# Nanobody variants against Yersinia LafD

The target is the putative flagellar protein LafD from Yersinia.

Target sequence: MSGLALIEQLNSDLSDVAEQRNWDRMPMINSHIDKLVAFLRQQYSVPPAVEQAMQQLQSRYQLVYQEALLHQMQLKESIAQLRQDQPGVAAYAAMAISAYQDMAQEEGRR

Starting nanobody, numbered sequentially along the chain: EVQLVESGGGLVQPGGSLRLSCAASGFTISRYSMAWFRQAPGKEREFVAESKNVDTTEYGASVVGRFTMSRDDSKNTVYLQMNSLRAEDTAVYYCAAAPSGDIFTYDRYWGQGTLVTVSS

The predicted pose of the binder on its target:
């Protein structure tokens, strides 16, 4: 597969992730980009067509990455709200434990 | 100003050893992928070795097992230990650096080169 073909496939993969919101695919995409860039670093020169394609890939990657970060932040906020919304279960459990401890304490005194 | 200065080149007999140094200034090598390339007369410049970080080093097929790249971050210097030298290792050796913080960065700074001649 040529370098341009790989870059085109990565662009397609990024578009799919953003459209389908399949953020768990980002680590695989990151790994493929890392290997591509390592290969380019080992070349004395990079053809202009490949360099232009890499600039376009970088721009698309940054947009998709920012969407993924926003999703992660929204998920973290939703989890925090769920924990805040369930204080009654924690309070009820604490009251039940305290009442059991009080009963055990009275029994031991006699 | 970013500079890479190679040193240690010279004349050596086949089977001999030579150690090249590349002193960097204007940046800290710990945040860079450092590499060695070489160019023999009449040939394209070819990859020799790359150190992405202290744990990751890759070698070109023609030198694997004979050359060892290392880095000394405290001296801001990388080294290329060349053993079992052959006539075909005769070349100008170049040090190169690329920032490693951005996954899309592969542009390089280049040194001036140091000549290695392997001859009887």
């Amino acid at each position: 597969m040529s370098g341009l073909a790989l870059i085109e496939q990565l662009n397609s993969d990024l578009s799919d992730v953003a459209e389908q919101r399949n953020w768990d695919r980002m680590p695989m995409i990151n790994s493929h980009i890392d290997k591509l860039v390592a290969f380019l670093r080992q070349q004395y020169s990079v053809p202009p067509a490949v360099e232009q394609a890499m600039q376009q890939l970088q721009s698309r990657y940054q947009l998709v990455y920012q969407e993924a970060l926003l999703h992660q932040m929204q998920l973290k906020e939703s989890i925090a709200q769920l924990r805040q919304d369930q204080p009654g279960v924690a309070a009820y459990a604490a009251m039940a434990i305290s009442a059991y401890q009080d009963m055990a304490q009275e029994e031991g005194r006699r | 100003e970013v500079q890479l200065v190679e040193s240690g080149g010279g004349l050596v007999q086949p089977g001999g050893s030579l150690r090249l140094s590349c002193a960097a200034s204007g940046f800290t090598i710990s945040r860079y992928s450092m590499a060695w390339f070489r160019q023999a007369p009449g040939k394209e410049r070819e990859f020799v070795a790359e150190s992405k970080n202290v744990d990751t080093t890759e070698y070109g097929a023609s030198v694997v097992g004979r050359f060892t790249m290392s880095r000394d971050d405290s001296k801001n210097t990388v080294y290329l230990q060349m053993n079992s030298l052959r006539a075909e290792d005769t070349a100008v050796y170049y040090c190169a650096a690329a920032p490693s913080g951005d996954i899309f960065t592969y542009d390089r700074y280049w040194g001036q080169g140091t000549l290695v001649t392997v001859s009887s």

All structures and outcomes here are computed predictions, and none is a measurement.

## CDR3 aromatics and the surroundings of target Arg41

The first variant makes F104T in the binder's CDR3, where Phe104 rests against the target's helical residues Ile33, Met54, Leu57, Gln58 and Tyr61. Predicted binding is far weaker than for the parent, meaning the best design so far. No reliable pose emerges. Threonine is probably too small and polar to cover this largely hydrophobic patch.

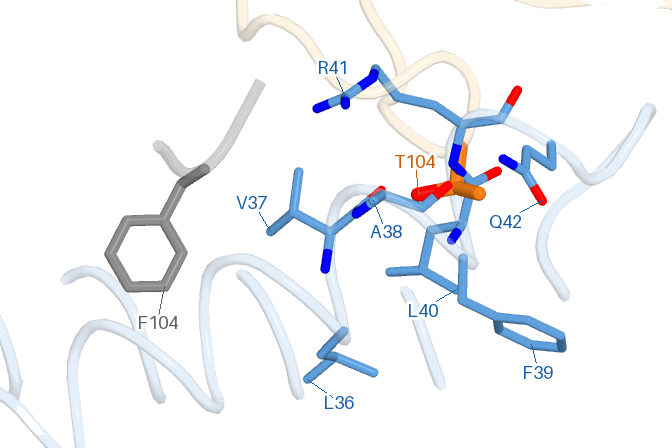
F104T overlaid on the parent's pose near target residues Leu36 to Gln42, with the old side chain gray, the new one orange and the target blue. Dashes in these pictures mark polar contacts in a single prediction; the text follows the consensus of the predictions, so the two can differ.

E58T/Y106R changes binder Glu58, which hydrogen-bonds from CDR2 to target Gln42, and Tyr106, which lies against target Leu40, Arg41, Val46 and Met54. The pair likely disfavors complex formation strongly. The binder cannot be placed with confidence. An arginine among nonpolar groups and beside target Arg41 is a plausible cause, though losing the glutamate may also matter.

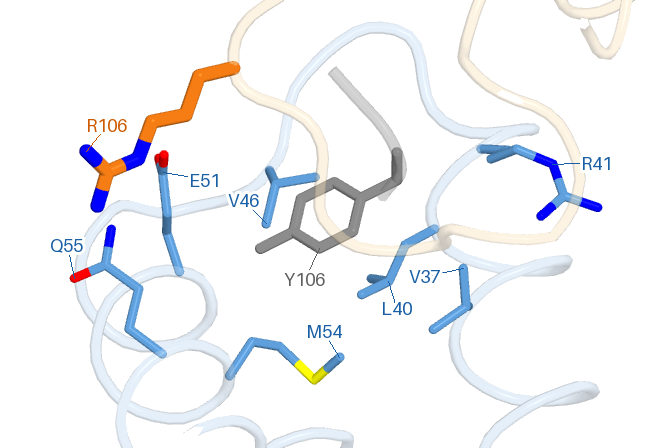
Y106R overlaid on the parent's pose, with target Leu40, Arg41, Val46 and Met54.

A98V enlarges a CDR3 alanine that sits against target Arg41. The binder bearing it is predicted to stick about as well as the parent, which is retained. Val98 meets the same arginine, so the extra methyl groups seem to fit without adding much.

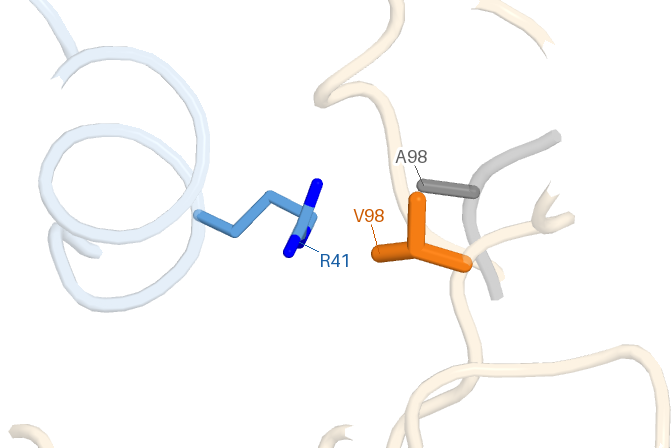
A98V beside target Arg41.

S33E/E50N alters two more binder residues around that arginine. Ser33 in CDR1 touches it, while Glu50 in CDR2 forms a salt bridge with it and a hydrogen bond to target Gln42. The predicted interface rates worse than the parent's, and its geometry is uncertain. Asparagine cannot keep the salt bridge, and an acid at binder position 33 apparently does not compensate.

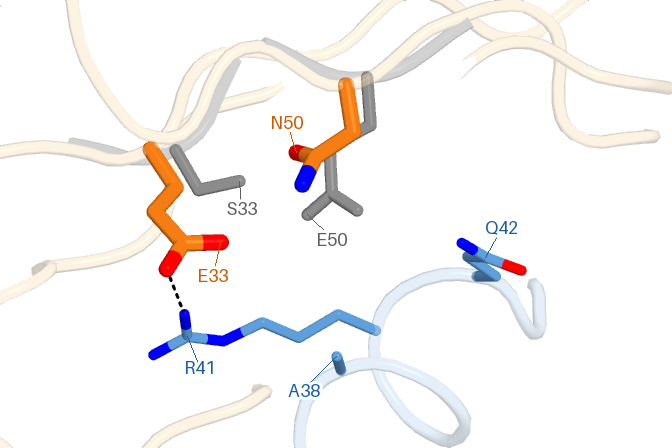
S33E/E50N with target Ala38, Arg41 and Gln42.

## The CDR3 loop along the target helices

G101S/D102N falls at the edge of the interface: binder Gly101 has no lasting target contact, and Asp102 only grazes target Gln58. If tested, this variant should come out ahead of the parent, and it becomes the new parent. Ser101 still has no regular partner and Asn102 still just reaches Gln58, so these contacts do not explain the gain. A less flexible loop or the removal of a negative charge might contribute.

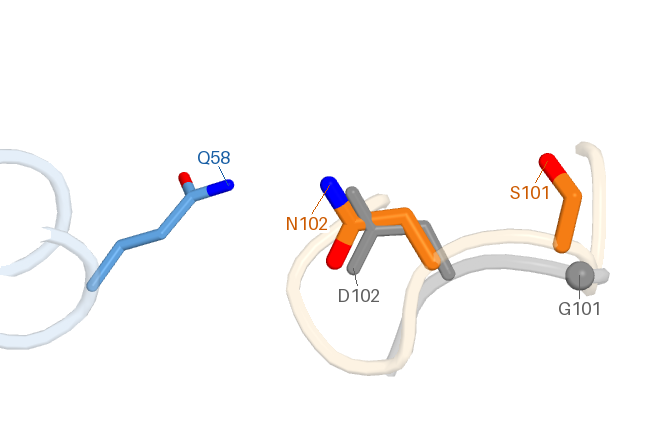
G101S/D102N near target Gln58.

S33N/F104L replaces binder Ser33, which in this parent both touches and hydrogen-bonds to target Arg41, and Phe104 on its hydrophobic patch. Binding is predicted to be weaker. Asn33 stays against Arg41 without the hydrogen bond, and Leu104 keeps target Ile33, Leu57, Gln58 and Tyr61 but misses Met54. The hydrogen bond from binder Glu50 to target Gln42 also disappears. Any of these losses could contribute.

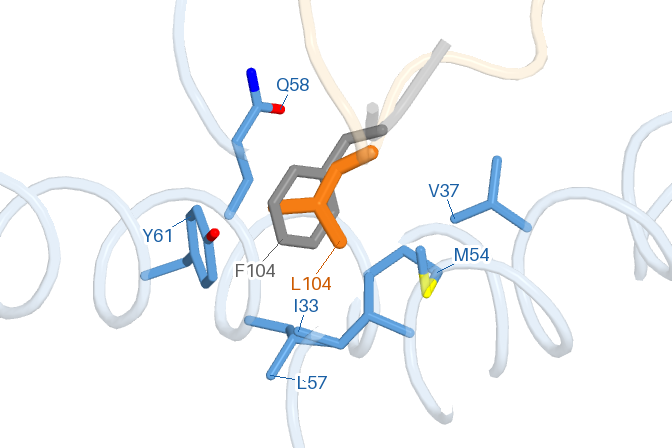
F104L among target Ile33, Met54, Leu57, Gln58 and Tyr61.

I103L/F104Y changes adjacent binder residues. Ile103 contacts target Ile33 and Tyr61, both also part of the patch under Phe104. Together the substitutions likely make complex formation much less favorable, and no dependable pose is found. Burying a tyrosine hydroxyl on a nonpolar surface may be costly, but this variant cannot separate that effect from the leucine's.

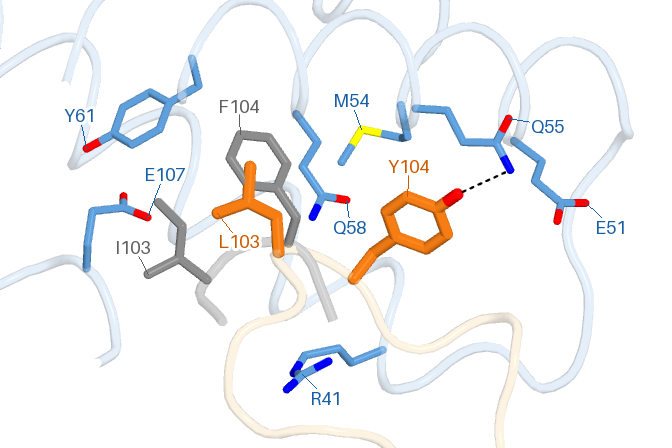
I103L/F104Y with target residues including Met54, Gln58 and Tyr61.

Y106R/R108K replaces the binder tyrosine lying on target Leu40, Arg41, Val46 and Met54, along with Arg108, which hydrogen-bonds to the backbone of target Arg41, Gln43 and Tyr44. This binder is expected to stick far worse than the parent. Its position on the target is unresolved. The likely costs are the lost aromatic packing and lysine's more limited ability to bridge several backbone carbonyls.

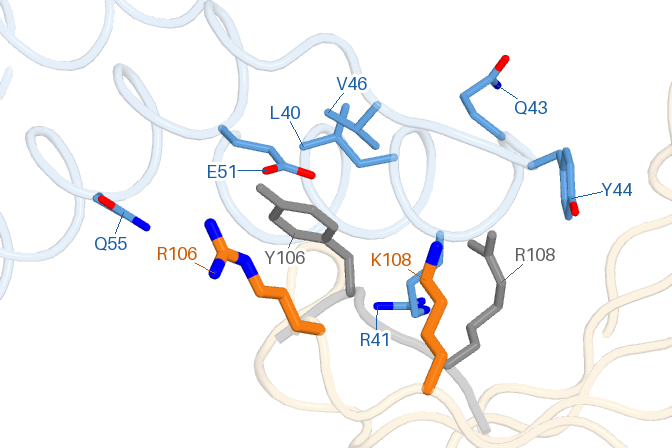
Y106R/R108K overlaid on the parent's pose, with target Leu40, Arg41, Gln43, Tyr44 and Val46.

E58T/Y106R returns on the parent that carries Ser101 and Asn102. As before, binder Glu58 bonds to target Gln42 and Tyr106 covers the surface around target Leu40 and Val46. The computed interface rates below the parent's. Again there is no trustworthy pose, which suggests that the altered loop cannot make up for replacing these two side chains.

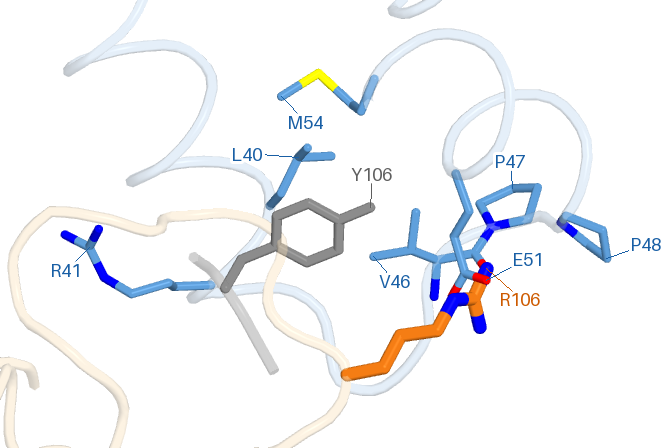
Y106R overlaid on the parent's pose near target Leu40, Arg41, Val46, Glu51 and Met54.

F104L now appears alone, replacing the ring that meets target Ile33, Met54, Leu57, Gln58 and Tyr61. In a test, it is expected to finish far behind the parent. No clear binding mode is predicted. Hydrophobic character alone seems insufficient, and the patch probably needs the broad, flat face of phenylalanine. The contacts do not explain why the drop is larger here than alongside S33N.

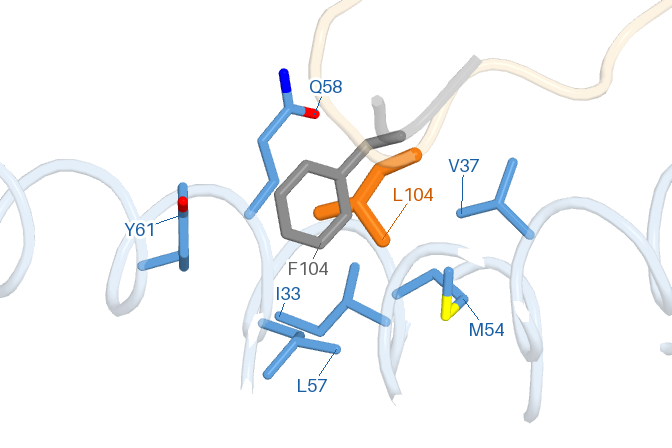
F104L with target Ile33, Val37, Met54, Leu57, Gln58 and Tyr61.

S100L puts a larger, nonpolar side chain in place of a CDR3 serine that has no consistent target partner. Modelled binding is stronger, and the substitution is carried forward. Leu100 only brushes target Arg41, while binder Ser33 loses its hydrogen bond to that residue. These contacts hardly account for the improvement, though leucine may help shape the loop.

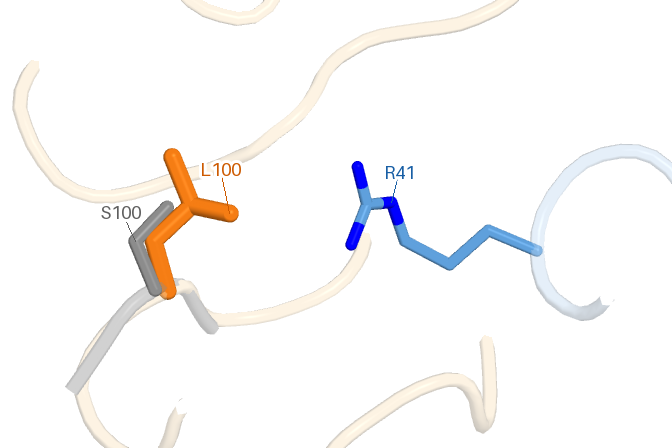
S100L beside target Arg41.

A98V/I103L acts on a parent in which binder Ala98 scarcely reaches target Arg41 and Ile103 leans only on target Tyr61. The pair likely favors complex formation, and this variant becomes the parent. Val98 now sits against Arg41, and Leu103 spreads across target Asn30, Ile33, Asp34 and Tyr61. A close approach between two acids, binder Asp107 and target Glu51, also vanishes. Leucine branches farther from the backbone than isoleucine, which may give it the wider reach. A98V alone made little difference on an earlier parent, but neither substitution is isolated on this one.

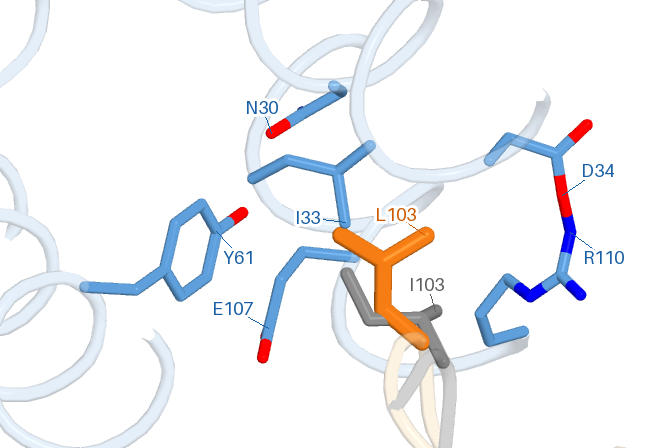
I103L with target Asn30, Ile33, Asp34 and Tyr61.

## The end of CDR3 and the target loop

D107T removes the charge from binder Asp107, which makes no persistent contact with the target. The resulting binder is predicted to hold on about as well as the parent, and the substitution is not kept. Thr107 finds no steady partner either. With the aspartate already clear of target Glu51, there may be little repulsion left to relieve.

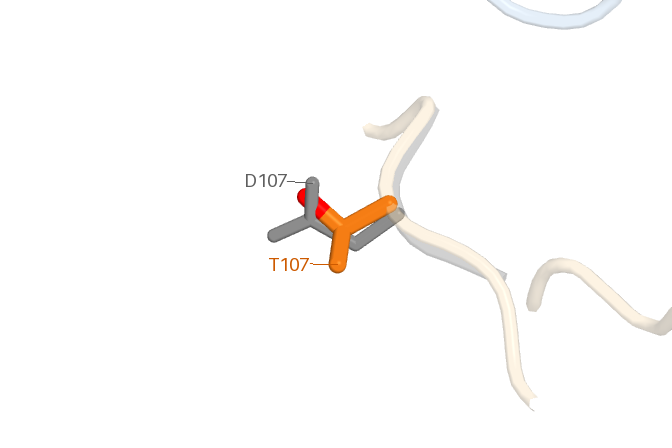
D107T, with no target residue close enough to be drawn.

R108L replaces the binder arginine that hydrogen-bonds to the backbone of target Arg41, Gln43 and Tyr44 and also lies against Tyr44. The modelled interface rates far below the parent's, with no convincing pose. A leucine side chain cannot donate hydrogen bonds, so the binder probably loses its grip where the target helix gives way to a loop.

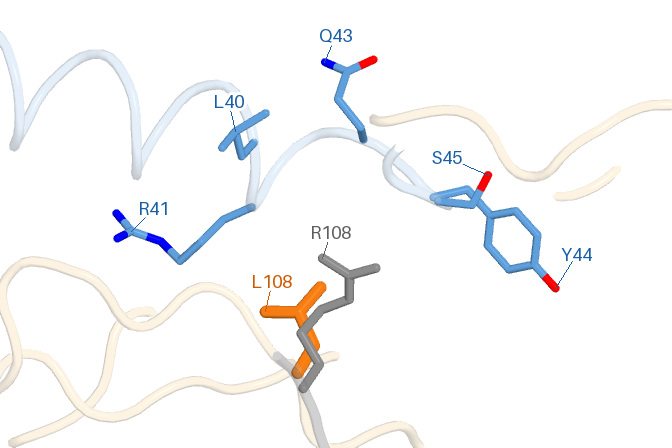
R108L near target Leu40, Arg41, Gln43, Tyr44 and Ser45.

## The hydrophobic face of CDR3

F104V puts a small branched residue where the binder's ring covers target Ile33, Met54, Leu57, Gln58 and Tyr61. If tested, it should come out behind the parent. The binder settles differently, with Val104 against target Met54 and Gln55. Binder Leu103 leaves target Asp34 and Tyr61 for Val37 and Gln58, and its backbone hydrogen-bonds to the latter. Binder Lys52 also loses a salt bridge to target Asp34. The rearrangement seems to compensate only partly for the missing ring.

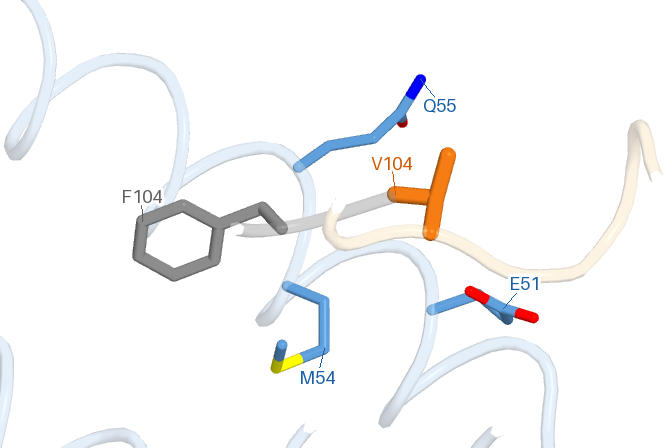
F104V with target Glu51, Met54 and Gln55, the parent overlaid on the new pose.

Y106S/R108K changes binder Tyr106, now resting on target Val37, Leu40, Arg41, Val46 and Met54, and Arg108, which holds the target backbone at Arg41, Gln43 and Tyr44. Predicted binding is much weaker. Ser106 makes only glancing contact with Val46, and Lys108 keeps the bonds to Arg41 and Gln43 but not Tyr44. The binder also moves, taking Leu103 off target Ile33, Asp34 and Tyr61. One or both of the original side chains probably help position the rest of the loop.

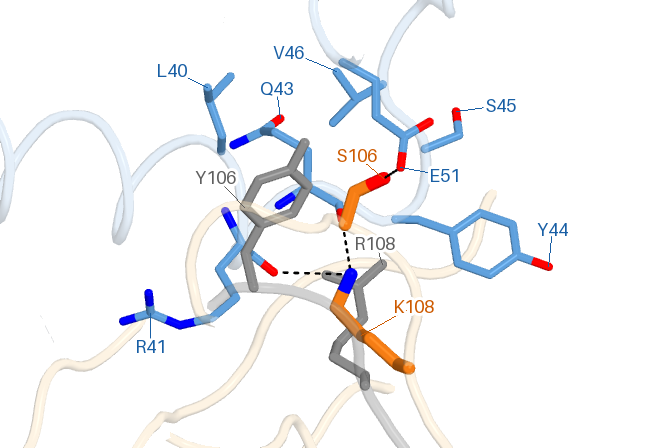
Y106S/R108K with target Leu40, Arg41, Gln43, Tyr44 and Val46.

L103V/F104I replaces binder Leu103, on target Asn30, Ile33, Asp34 and Tyr61, and Phe104, on the adjoining patch that includes target Met54 and Leu57. This likely disfavors complex formation by a wide margin. No well-defined complex results. Two smaller side chains, both branched near the backbone, presumably cannot cover the same helical surface.

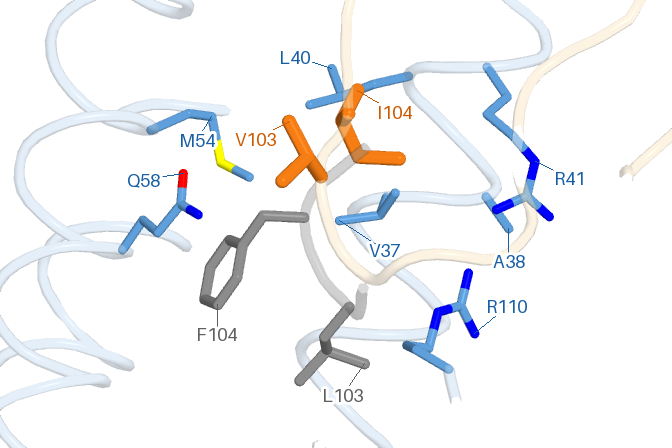
L103V/F104I overlaid on the parent's pose, with target Val37, Leu40, Arg41, Met54 and Gln58.

L103V alone shortens the side chain that spans target Asn30, Ile33, Asp34 and Tyr61. The binder bearing it is predicted to stick far worse than the parent. Val103 merely skims target Ile33, Asp34 and Val37, and no longer reaches Asn30 or Tyr61. Length at this position appears to matter even with Phe104 in place.

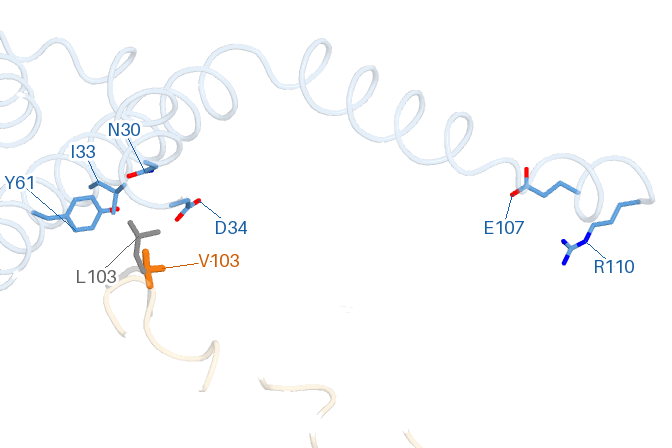
L103V with target Asn30, Ile33, Asp34 and Tyr61.

## The whole interface

The best design overall carries A98V/S100L/G101S/D102N/I103L. It is predicted to bind far better than the starting nanobody, with moderate confidence in the modelled interface.

Final sequence: EVQLVESGGGLVQPGGSLRLSCAASGFTISRYSMAWFRQAPGKEREFVAESKNVDTTEYGASVVGRFTMSRDDSKNTVYLQMNSLRAEDTAVYYCAAVPLSNLFTYDRYWGQGTLVTVSS

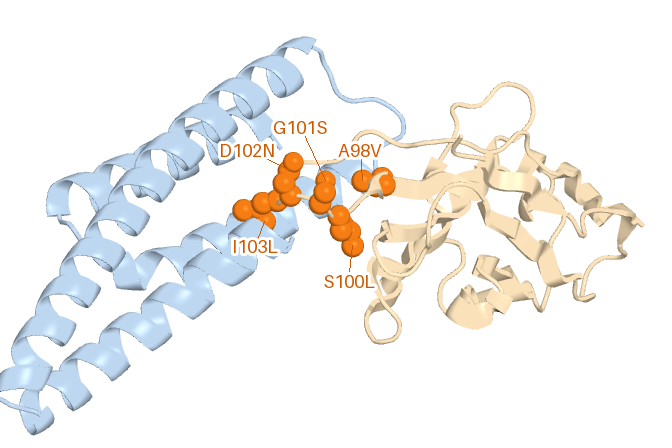
The final complex, with the target pale blue, the binder pale orange and the side chains that differ from the start as orange spheres.

The predictions favor a CDR3 that lays large hydrophobic side chains across the target helices. Binder position 104 prefers phenylalanine on the patch formed by target Ile33, Met54, Leu57, Gln58 and Tyr61, where threonine, leucine and valine each do worse. Position 103 suits leucine, which reaches from target Asn30 to Tyr61, whereas valine appears too short. Tyrosine is favored at 106, although it is only ever replaced together with another residue. Beside this hydrophobic face, position 108 favors arginine for its hydrogen bonds to the target backbone.

Around target Arg41 and Gln42, the best model keeps binder Ser33 and the acidic Glu50 and Glu58, none of them varied alone, with Val98 against the arginine. Binder Lys52 pairs with target Asp34, and framework residues Phe37, Arg45, Phe47 and Trp110 cover target Gln42 to Tyr44, but no variant probes these positions.

The predicted room for improvement lies in binder positions 98 to 103, including residues that hardly meet the target. The predictions argue against shrinking the hydrophobic side chains at 103 and 104 or removing the hydrogen-bond donors at 108. On the weaker evidence of paired substitutions, they also discourage tyrosine at 104, arginine or serine at 106, lysine at 108, and loss of the acid at 50.